Mutating a nanobody against an anti-sigma factor antagonist

The target, an anti-sigma factor antagonist from Streptosporangiaceae, or possibly one domain of it: MRHQHLPGLSLIALAGEIDRTTSAQLADYVARVRRAGDHVVFDLTELRFLDSSGLRVLLMCAQACAAEGVQVHLAGARAAPARLLTTTGLGGHLPVHAEVEQAITAAVTQGG

The starting binder, a 122-residue nanobody: QVQLQESGGGLVQAGGSLRLSCAVSGSISEIDMVDWYRQAPGKQRELVASLVSGLTTKYADSVKGRFTITRDNAKNTVYLQMNSLKPEDTAVYYCHALVTLRDRPDELHQYWGQGTQVTVSS

Co-folded model of the target and the binder:
Amino acid sequence: MRHQHLPGLSLIALAGEIDRTTSAQLADYVARVRRAGDHVVFDLTELRFLDSSGLRVLLMCAQACAAEGVQVHLAGARAAPARLLTTTGLGGHLPVHAEVEQAITAAVTQGG
Amino acid sequence: QVQLQESGGGLVQAGGSLRLSCAVSGSISEIDMVDWYRQAPGKQRELVASLVSGLTTKYADSVKGRFTITRDNAKNTVYLQMNSLKPEDTAVYYCHALVTLRDRPDELHQYWGQGTQVTVSS
């Protein structure tokens, strides 16, 4: 997991597999690196697997951001992670972008 | 085991109203997300309304202003209020939910109901 801060934006890159054995580490990482009041972009380009426990971490982050008046953006989801977001319907409630640059542009133009 | 049971369907005249209910039974701690889908004969299943706790509500364009999704946390029940019904609203309506189980609080689990028939006559 890697992160970068831009003005008004926390970019968090995920890689490999997020499942029951790793989701607590993801939740702790997001809590430590996310700045309150920032929009969040999750870069899922290198993410190969996402299950119900990882999905919950994404949802909880989105709810926390919404309470602060900012958004979570998802970018670069492929294969199984993209399918999970579609079949659960959660991808319809969070801004989803094909590429990370599009998500960054969307988040920055919101005045963040 | 968690089950979703739809009810409130039936026959109604165009312009009328129905309220669908989706009751979630089982050992759950939260209904994190609920969708209503519908499927008319010979058509693909389509999303009608969606509610994600702590986020926004969404509606299909064809039902905006006529349908309202709400939830009653005390009863673990979600409602779809359908007003100004049209014959093209005729379909089987399905409840779909993401829930948190009491014994697995770190996971979201999805479930589907069996569907309830709504028929709108002219």

The site was mostly helical, running across target Ser52 to Ala66 and Thr87 to His93, with Arg20 on a loop. The binder's CDR1 met target Arg56, Leu59, Gly89 and Leu90, CDR2 lay against Gln63 and His93, and CDR3 reached Thr88, Arg20 and the helix around Arg56. Numbering is sequential along each chain and follows no antibody scheme.

Every structure and binding outcome here was computed, and none was measured. Each trial mutated the best design so far, and mutations were carried forward only where stated.

Trial 1. Binder aspartate 32, which formed a salt bridge with target Arg56 and lay against Leu59, went to tryptophan. As I read the prediction, this was a large loss for binding. The binder could no longer be placed reliably, probably because a bulky ring had replaced the arginine's charge partner.

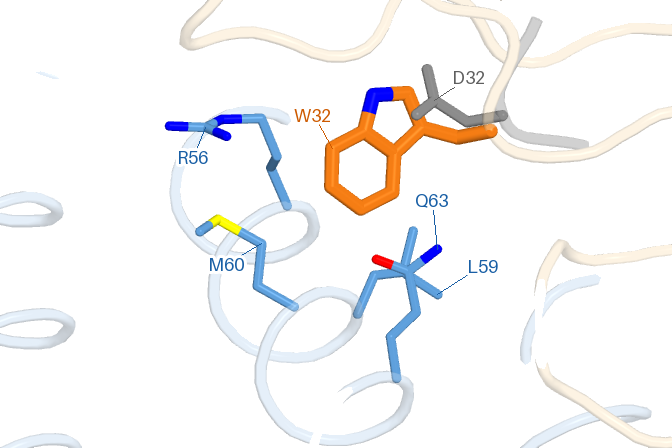
Aspartate 32 to tryptophan, with the old side chain gray, the new one orange, and target residues, including Arg56 and Leu59, blue. These views use one predicted model apiece and draw its polar contacts as dashes; a bond that most other predictions lack is treated as absent in the text.

Trial 2. Binder aspartate 35, which only grazed target Thr88, became asparagine. Predicted affinity rose, and this became the best design so far. Asn35 hydrogen-bonded to the Thr88 backbone, perhaps because an amide can donate where a carboxylate cannot. The gain came despite binder Lys58 leaving target Gly92 and binder Leu108 losing a backbone-to-backbone bond with target Ser52.

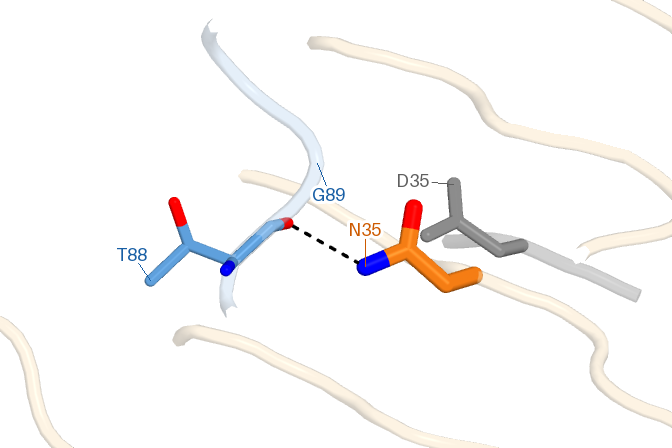
Aspartate 35 to asparagine, beside target Thr88 and Gly89.

Trial 3. Binder aspartate 32 to tryptophan was tried on this new background, where the aspartate only brushed target Arg56 and Leu59. The variant was predicted to be much less able to bind. Again no dependable complex emerged, so the ring's bulk may have mattered as much as the missing charge.

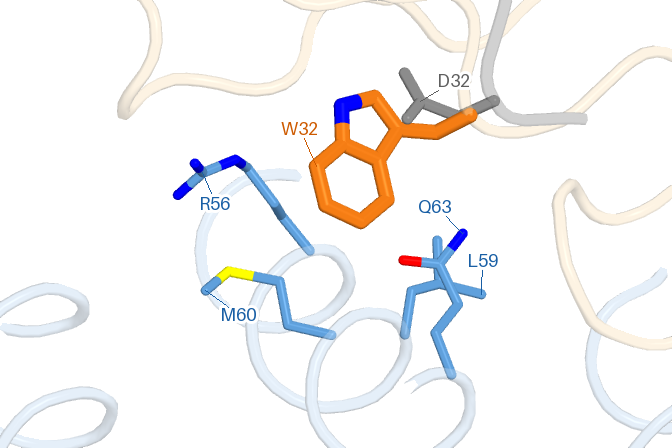
Aspartate 32 to tryptophan, near target Arg56, Leu59 and Gln63.

Trial 4. Binder threonine 56, hydrogen-bonded to target His93 through both backbone and side chain, became isoleucine. Computed affinity stood below that of the best design so far. Only the backbone bond survived, suggesting that the hydroxyl had been useful.

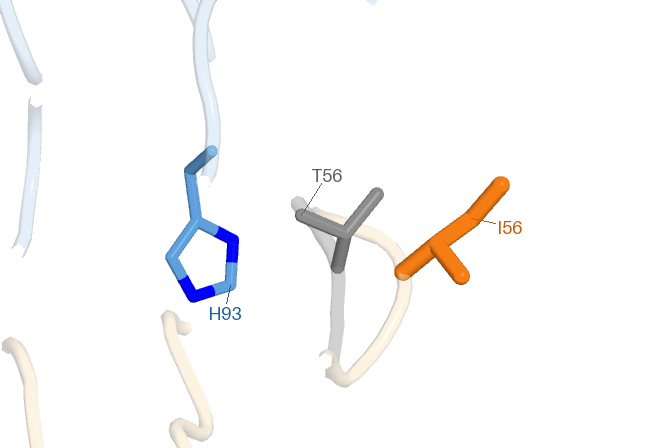
Threonine 56 to isoleucine, beside target His93.

Trial 5. Binder valine 52 went to serine and serine 53 to leucine. The valine had rested on target His93, and the serine had made a backbone hydrogen bond to target Gln63. The predicted call was reduced binding. Both contacts persisted, while binder Met33 moved from target Gly89 to His93 and binder Ser50 lost its packing there. Neither mutation could be blamed individually.

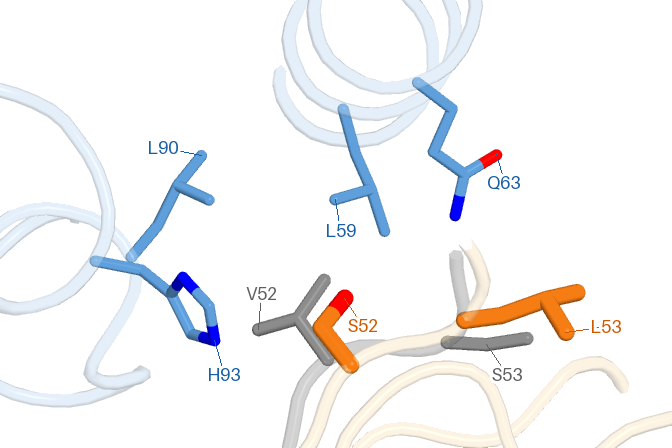
Valine 52 to serine and serine 53 to leucine, near target Gln63 and His93.

Trial 6. Binder leucine 101, in CDR3 and without lasting target contact, became glycine. The modelling counted this a loss for binding. Gly101 made no steady contact either, so the interface offered no explanation, although glycine may have loosened the loop.

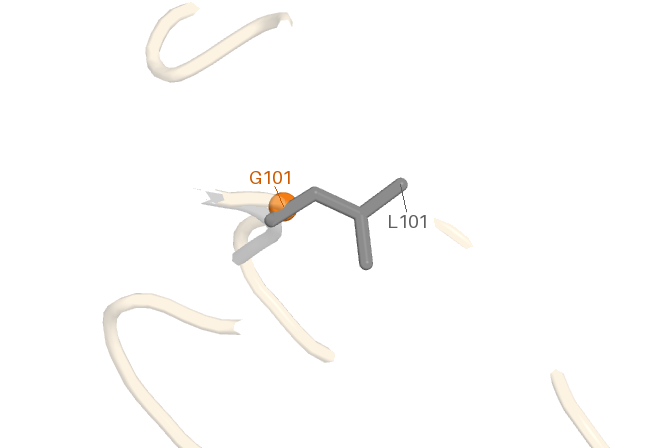
Leucine 101 to glycine, with no target residue near enough to draw.

Trial 7. Binder valine 52, lying against target His93, became tyrosine. Predicted affinity fell sharply. The binder had no convincing placement, and I suspect the ring did not fit the space that valine filled.

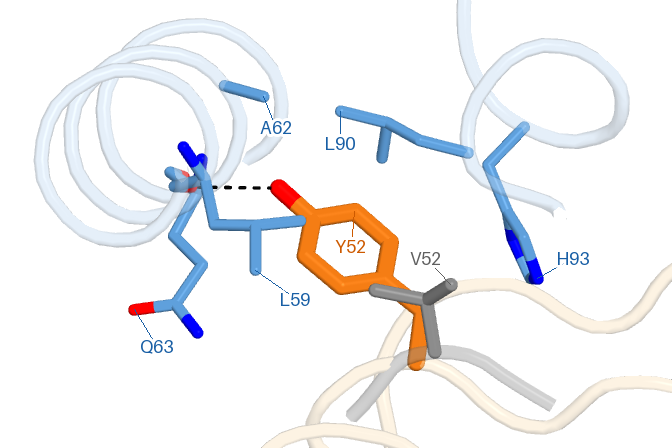
Valine 52 to tyrosine, near target Leu59, Leu90 and His93.

Trial 8. Binder leucine 55, in contact with target Ala62, became arginine. This was expected to leave the binder far less able to bind. The arginine only skimmed target Gln63 and Ala67, and binder Ser53 exchanged its backbone bond to Gln63 for side-chain contacts. A long, charged residue was probably a poor match for this small nonpolar patch.

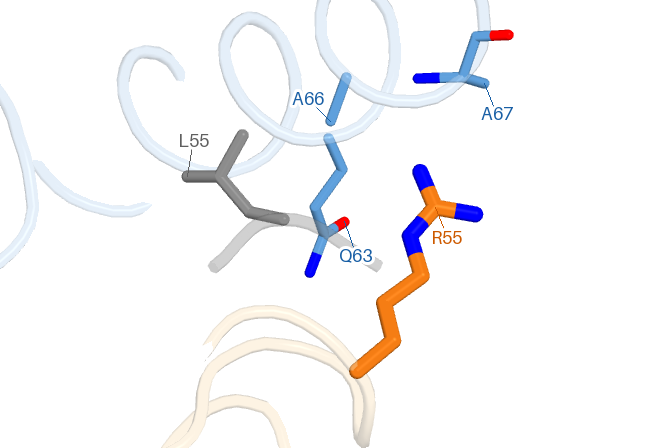
Leucine 55 to arginine, with the old binder laid onto the new pose, near target Gln63, Ala66 and Ala67.

Trial 9. Binder serine 53 and threonine 57 both went to phenylalanine. The serine's backbone had bonded to target Gln63, while the threonine had hardly reached target His93. Modelled affinity came out below that of the best design so far. The contacts were unchanged, so they neither explained the drop nor singled out either ring.

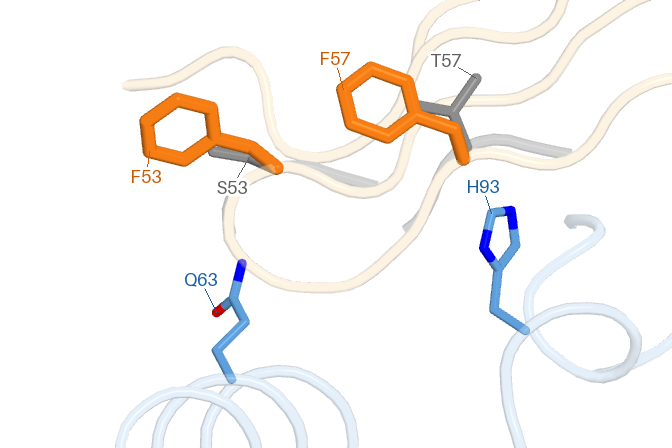
Serine 53 and threonine 57 to phenylalanine, near target Gln63 and His93.

Trial 10. Binder glycine 54 went to alanine and aspartate 106 to glutamate. The glycine had lightly touched target Gln63 and Ala66, and the aspartate target Ser53 and Arg56. The prediction showed essentially no effect on binding. Both replacements stayed just as peripheral, which presumably explained the tolerance.

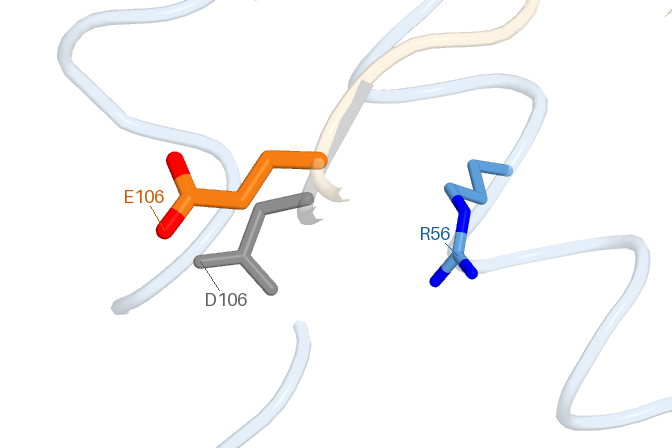
Aspartate 106 to glutamate, near target Arg56.

Trial 11. Binder valine 52, the neighbour of target His93, became asparagine. To my eye, the computed result was a heavy loss for binding. No trustworthy complex formed. Asparagine is close to valine in size, so nonpolar character or branched shape seemed to matter too.

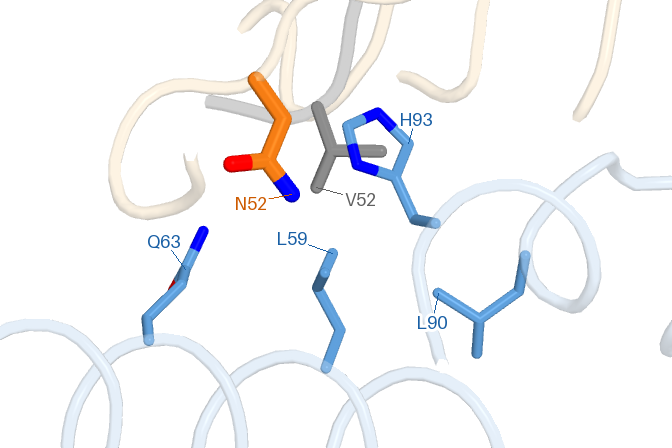
Valine 52 to asparagine, near target Leu59, Leu90 and His93.

Trial 12. Binder glycine 54, on the fringe of target Gln63 and Ala66, became serine. Predicted affinity held. Serine touched them just as faintly, suggesting that small side chains fitted here but added little.

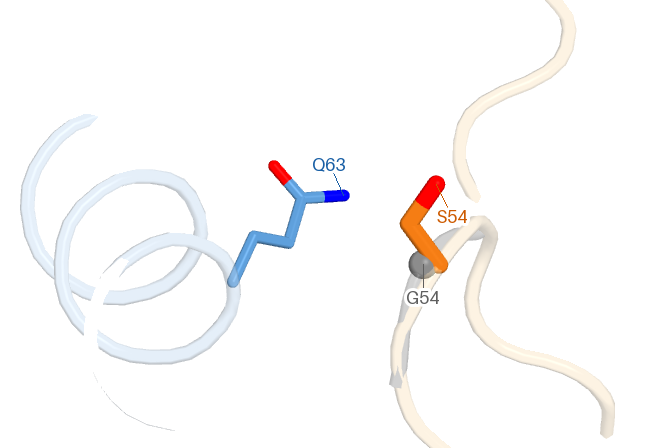
Glycine 54 to serine, beside target Gln63.

Trial 13. Binder asparagine 35 went to tyrosine and leucine 108 to histidine. The asparagine had bonded to the target Thr88 backbone. The leucine had lain on target Leu55 and Arg56, with a backbone hydrogen bond to Ser52. The variant was predicted to bind far more weakly, and its placement was uncertain. Crowding at 35 or polarity at 108 could have been responsible.

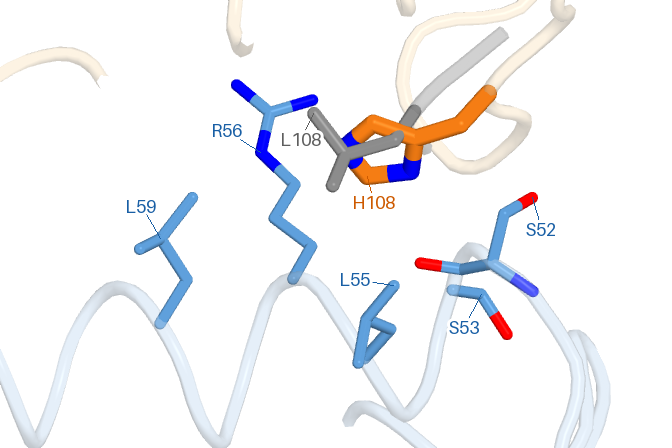
Leucine 108 to histidine, near target Ser52, Leu55, Arg56 and Leu59.

Trial 14. Binder asparagine 35, with its bond to the target Thr88 backbone, became arginine. Expected affinity stood far below that of the best design so far. Yet Arg35 bonded to the backbones of both target Thr87 and Thr88, and binder Val52 gained contact with target Leu90. The contacts did not account for the loss; accommodating a long cation may have cost more than they repaid.

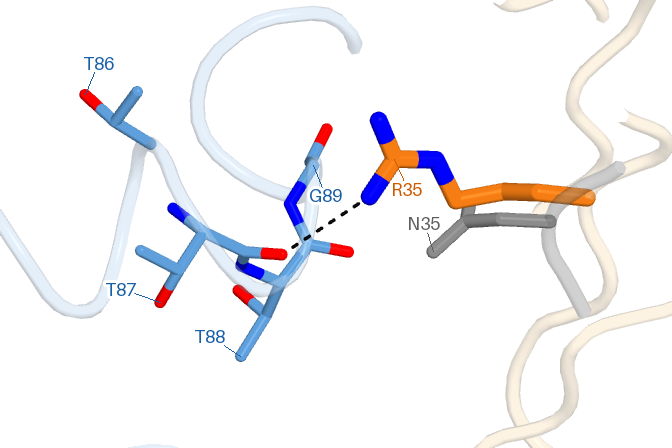
Asparagine 35 to arginine, beside target Thr87 and Thr88.

Trial 15. Binder serine 50, which touched and hydrogen-bonded to target His93, became glycine. The predicted call was enhanced binding, and Gly50 was carried forward. Glycine scarcely met His93, but binder Met33 now lay against that ring and Asn35 hydrogen-bonded to it. Binder Gln110 also reached target Thr88, though binder Thr56 lost its backbone bond to His93. Removing the side chain apparently let the histidine settle among other partners.

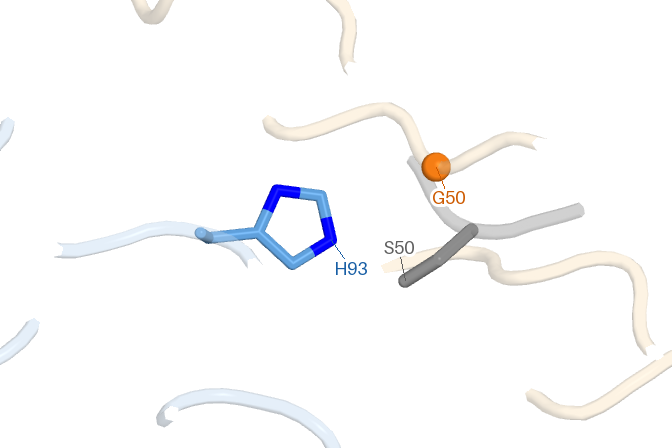
Serine 50 to glycine, beside target His93.

Trial 16. Binder leucine 108, resting on target Leu55 and Arg56 with its backbone bonded to Ser52, became phenylalanine. I read the prediction as a non-event for binding. The ring kept those contacts and added target Leu59, while binder Glu107 gained contact with target Ser53. Either hydrophobic residue seemed adequate.

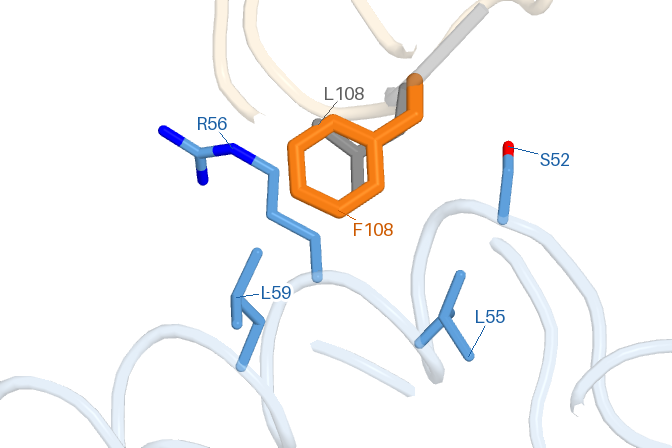
Leucine 108 to phenylalanine, near target Leu55, Arg56 and Leu59.

Trial 17. Binder asparagine 35 went to aspartate and serine 53 to threonine. The asparagine had hydrogen-bonded to target His93, and the serine's backbone to target Gln63. Computed affinity rose, and both mutations were kept. Both bonds remained, Asp35 also pressed against His93, and binder Leu108 reached target Leu59, while binder Met33 left target Leu90. A carboxylate may have suited position 35 once it faced the histidine, but the credit could not be divided.

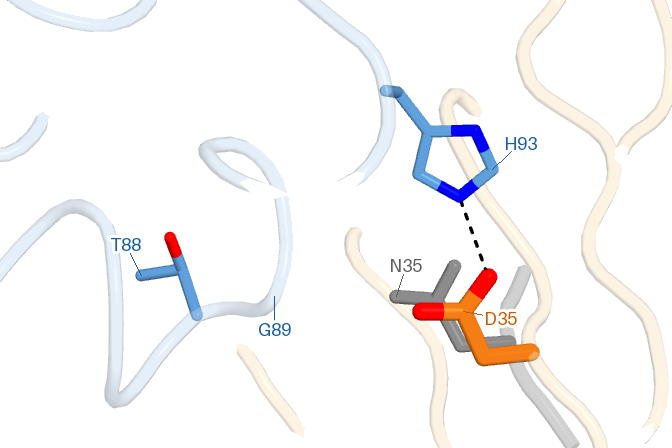
Asparagine 35 to aspartate, near target Thr88, Gly89 and His93.

Trial 18. Binder glycine 50, in only slight contact with target His93, went back to serine. This was predicted to leave the binder less able to bind. Ser50 regained its bond and packing with His93, binder Asp35 lost its bond to that residue, and binder Met33 touched target Gly89 and Leu90. The serine seemed to compete with a better partner for the histidine.

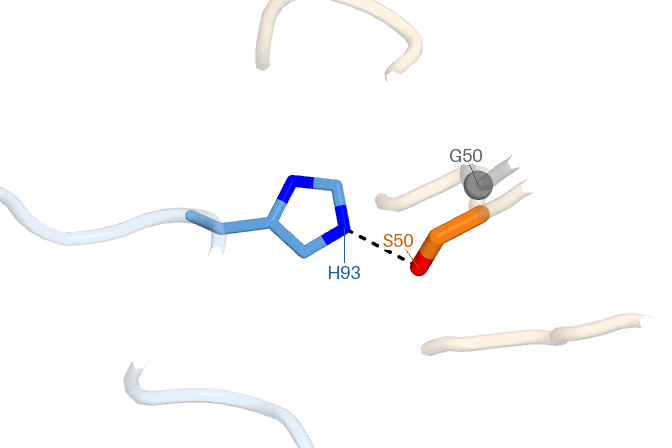
Glycine 50 to serine, beside target His93.

Trial 19. Binder valine 52, still against target His93, went to tyrosine, now with Gly50 nearby. Modelled affinity stood far below that of the best design so far. This time the tyrosine lay on His93 and hydrogen-bonded to it, so the contacts did not explain the loss. A poor fit for the ring remained my guess.

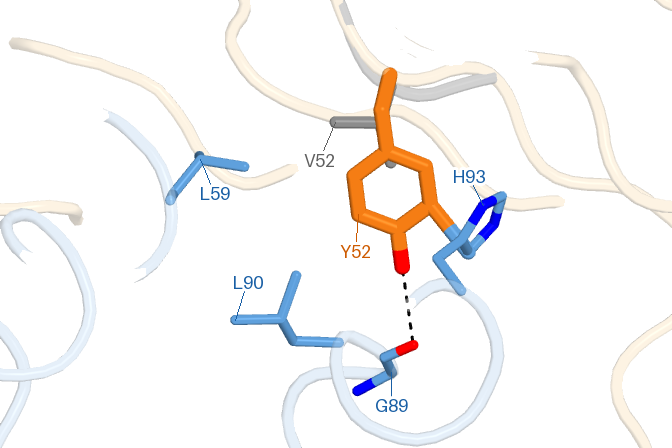
Valine 52 to tyrosine, near target Leu59, Leu90 and His93.

The best design overall came from trial 17. It had a confidently modelled interface and was predicted to bind far better than the start. With position 35 back at aspartate, it differed only by serine 50 to glycine and serine 53 to threonine.

The final sequence: QVQLQESGGGLVQAGGSLRLSCAVSGSISEIDMVDWYRQAPGKQRELVAGLVTGLTTKYADSVKGRFTITRDNAKNTVYLQMNSLKPEDTAVYYCHALVTLRDRPDELHQYWGQGTQVTVSS

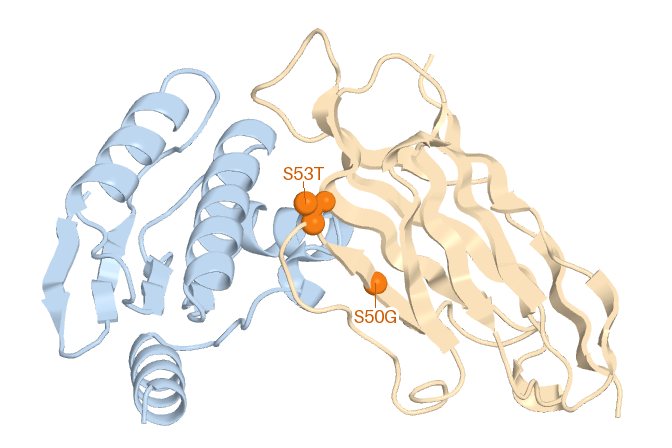
The final complex, with the target pale blue, the binder pale orange and side chains that differ from the start as orange spheres.

The predictions favored giving target His93 room: glycine at binder position 50, a short polar hydrogen-bonding residue at 35, and compact, nonpolar Val52, with binder Met33 and Lys58 alongside. Target Arg56 was held by binder Asp32, Thr100 and the Pro105 backbone, and target Arg20 paired with binder Glu107, so acids suited both arginines. Binder position 108 took leucine or phenylalanine against target Leu55, Arg56 and Leu59. Binder His96, Leu98 and Gln110 covered target Thr88, and the backbone of binder Thr53 held target Gln63. The predictions also favored keeping binder Leu55, Thr56 and Leu101, and disfavored tryptophan at 32, arginine at 35 or 55, and tyrosine or asparagine at 52, even where a new hydrogen bond appeared.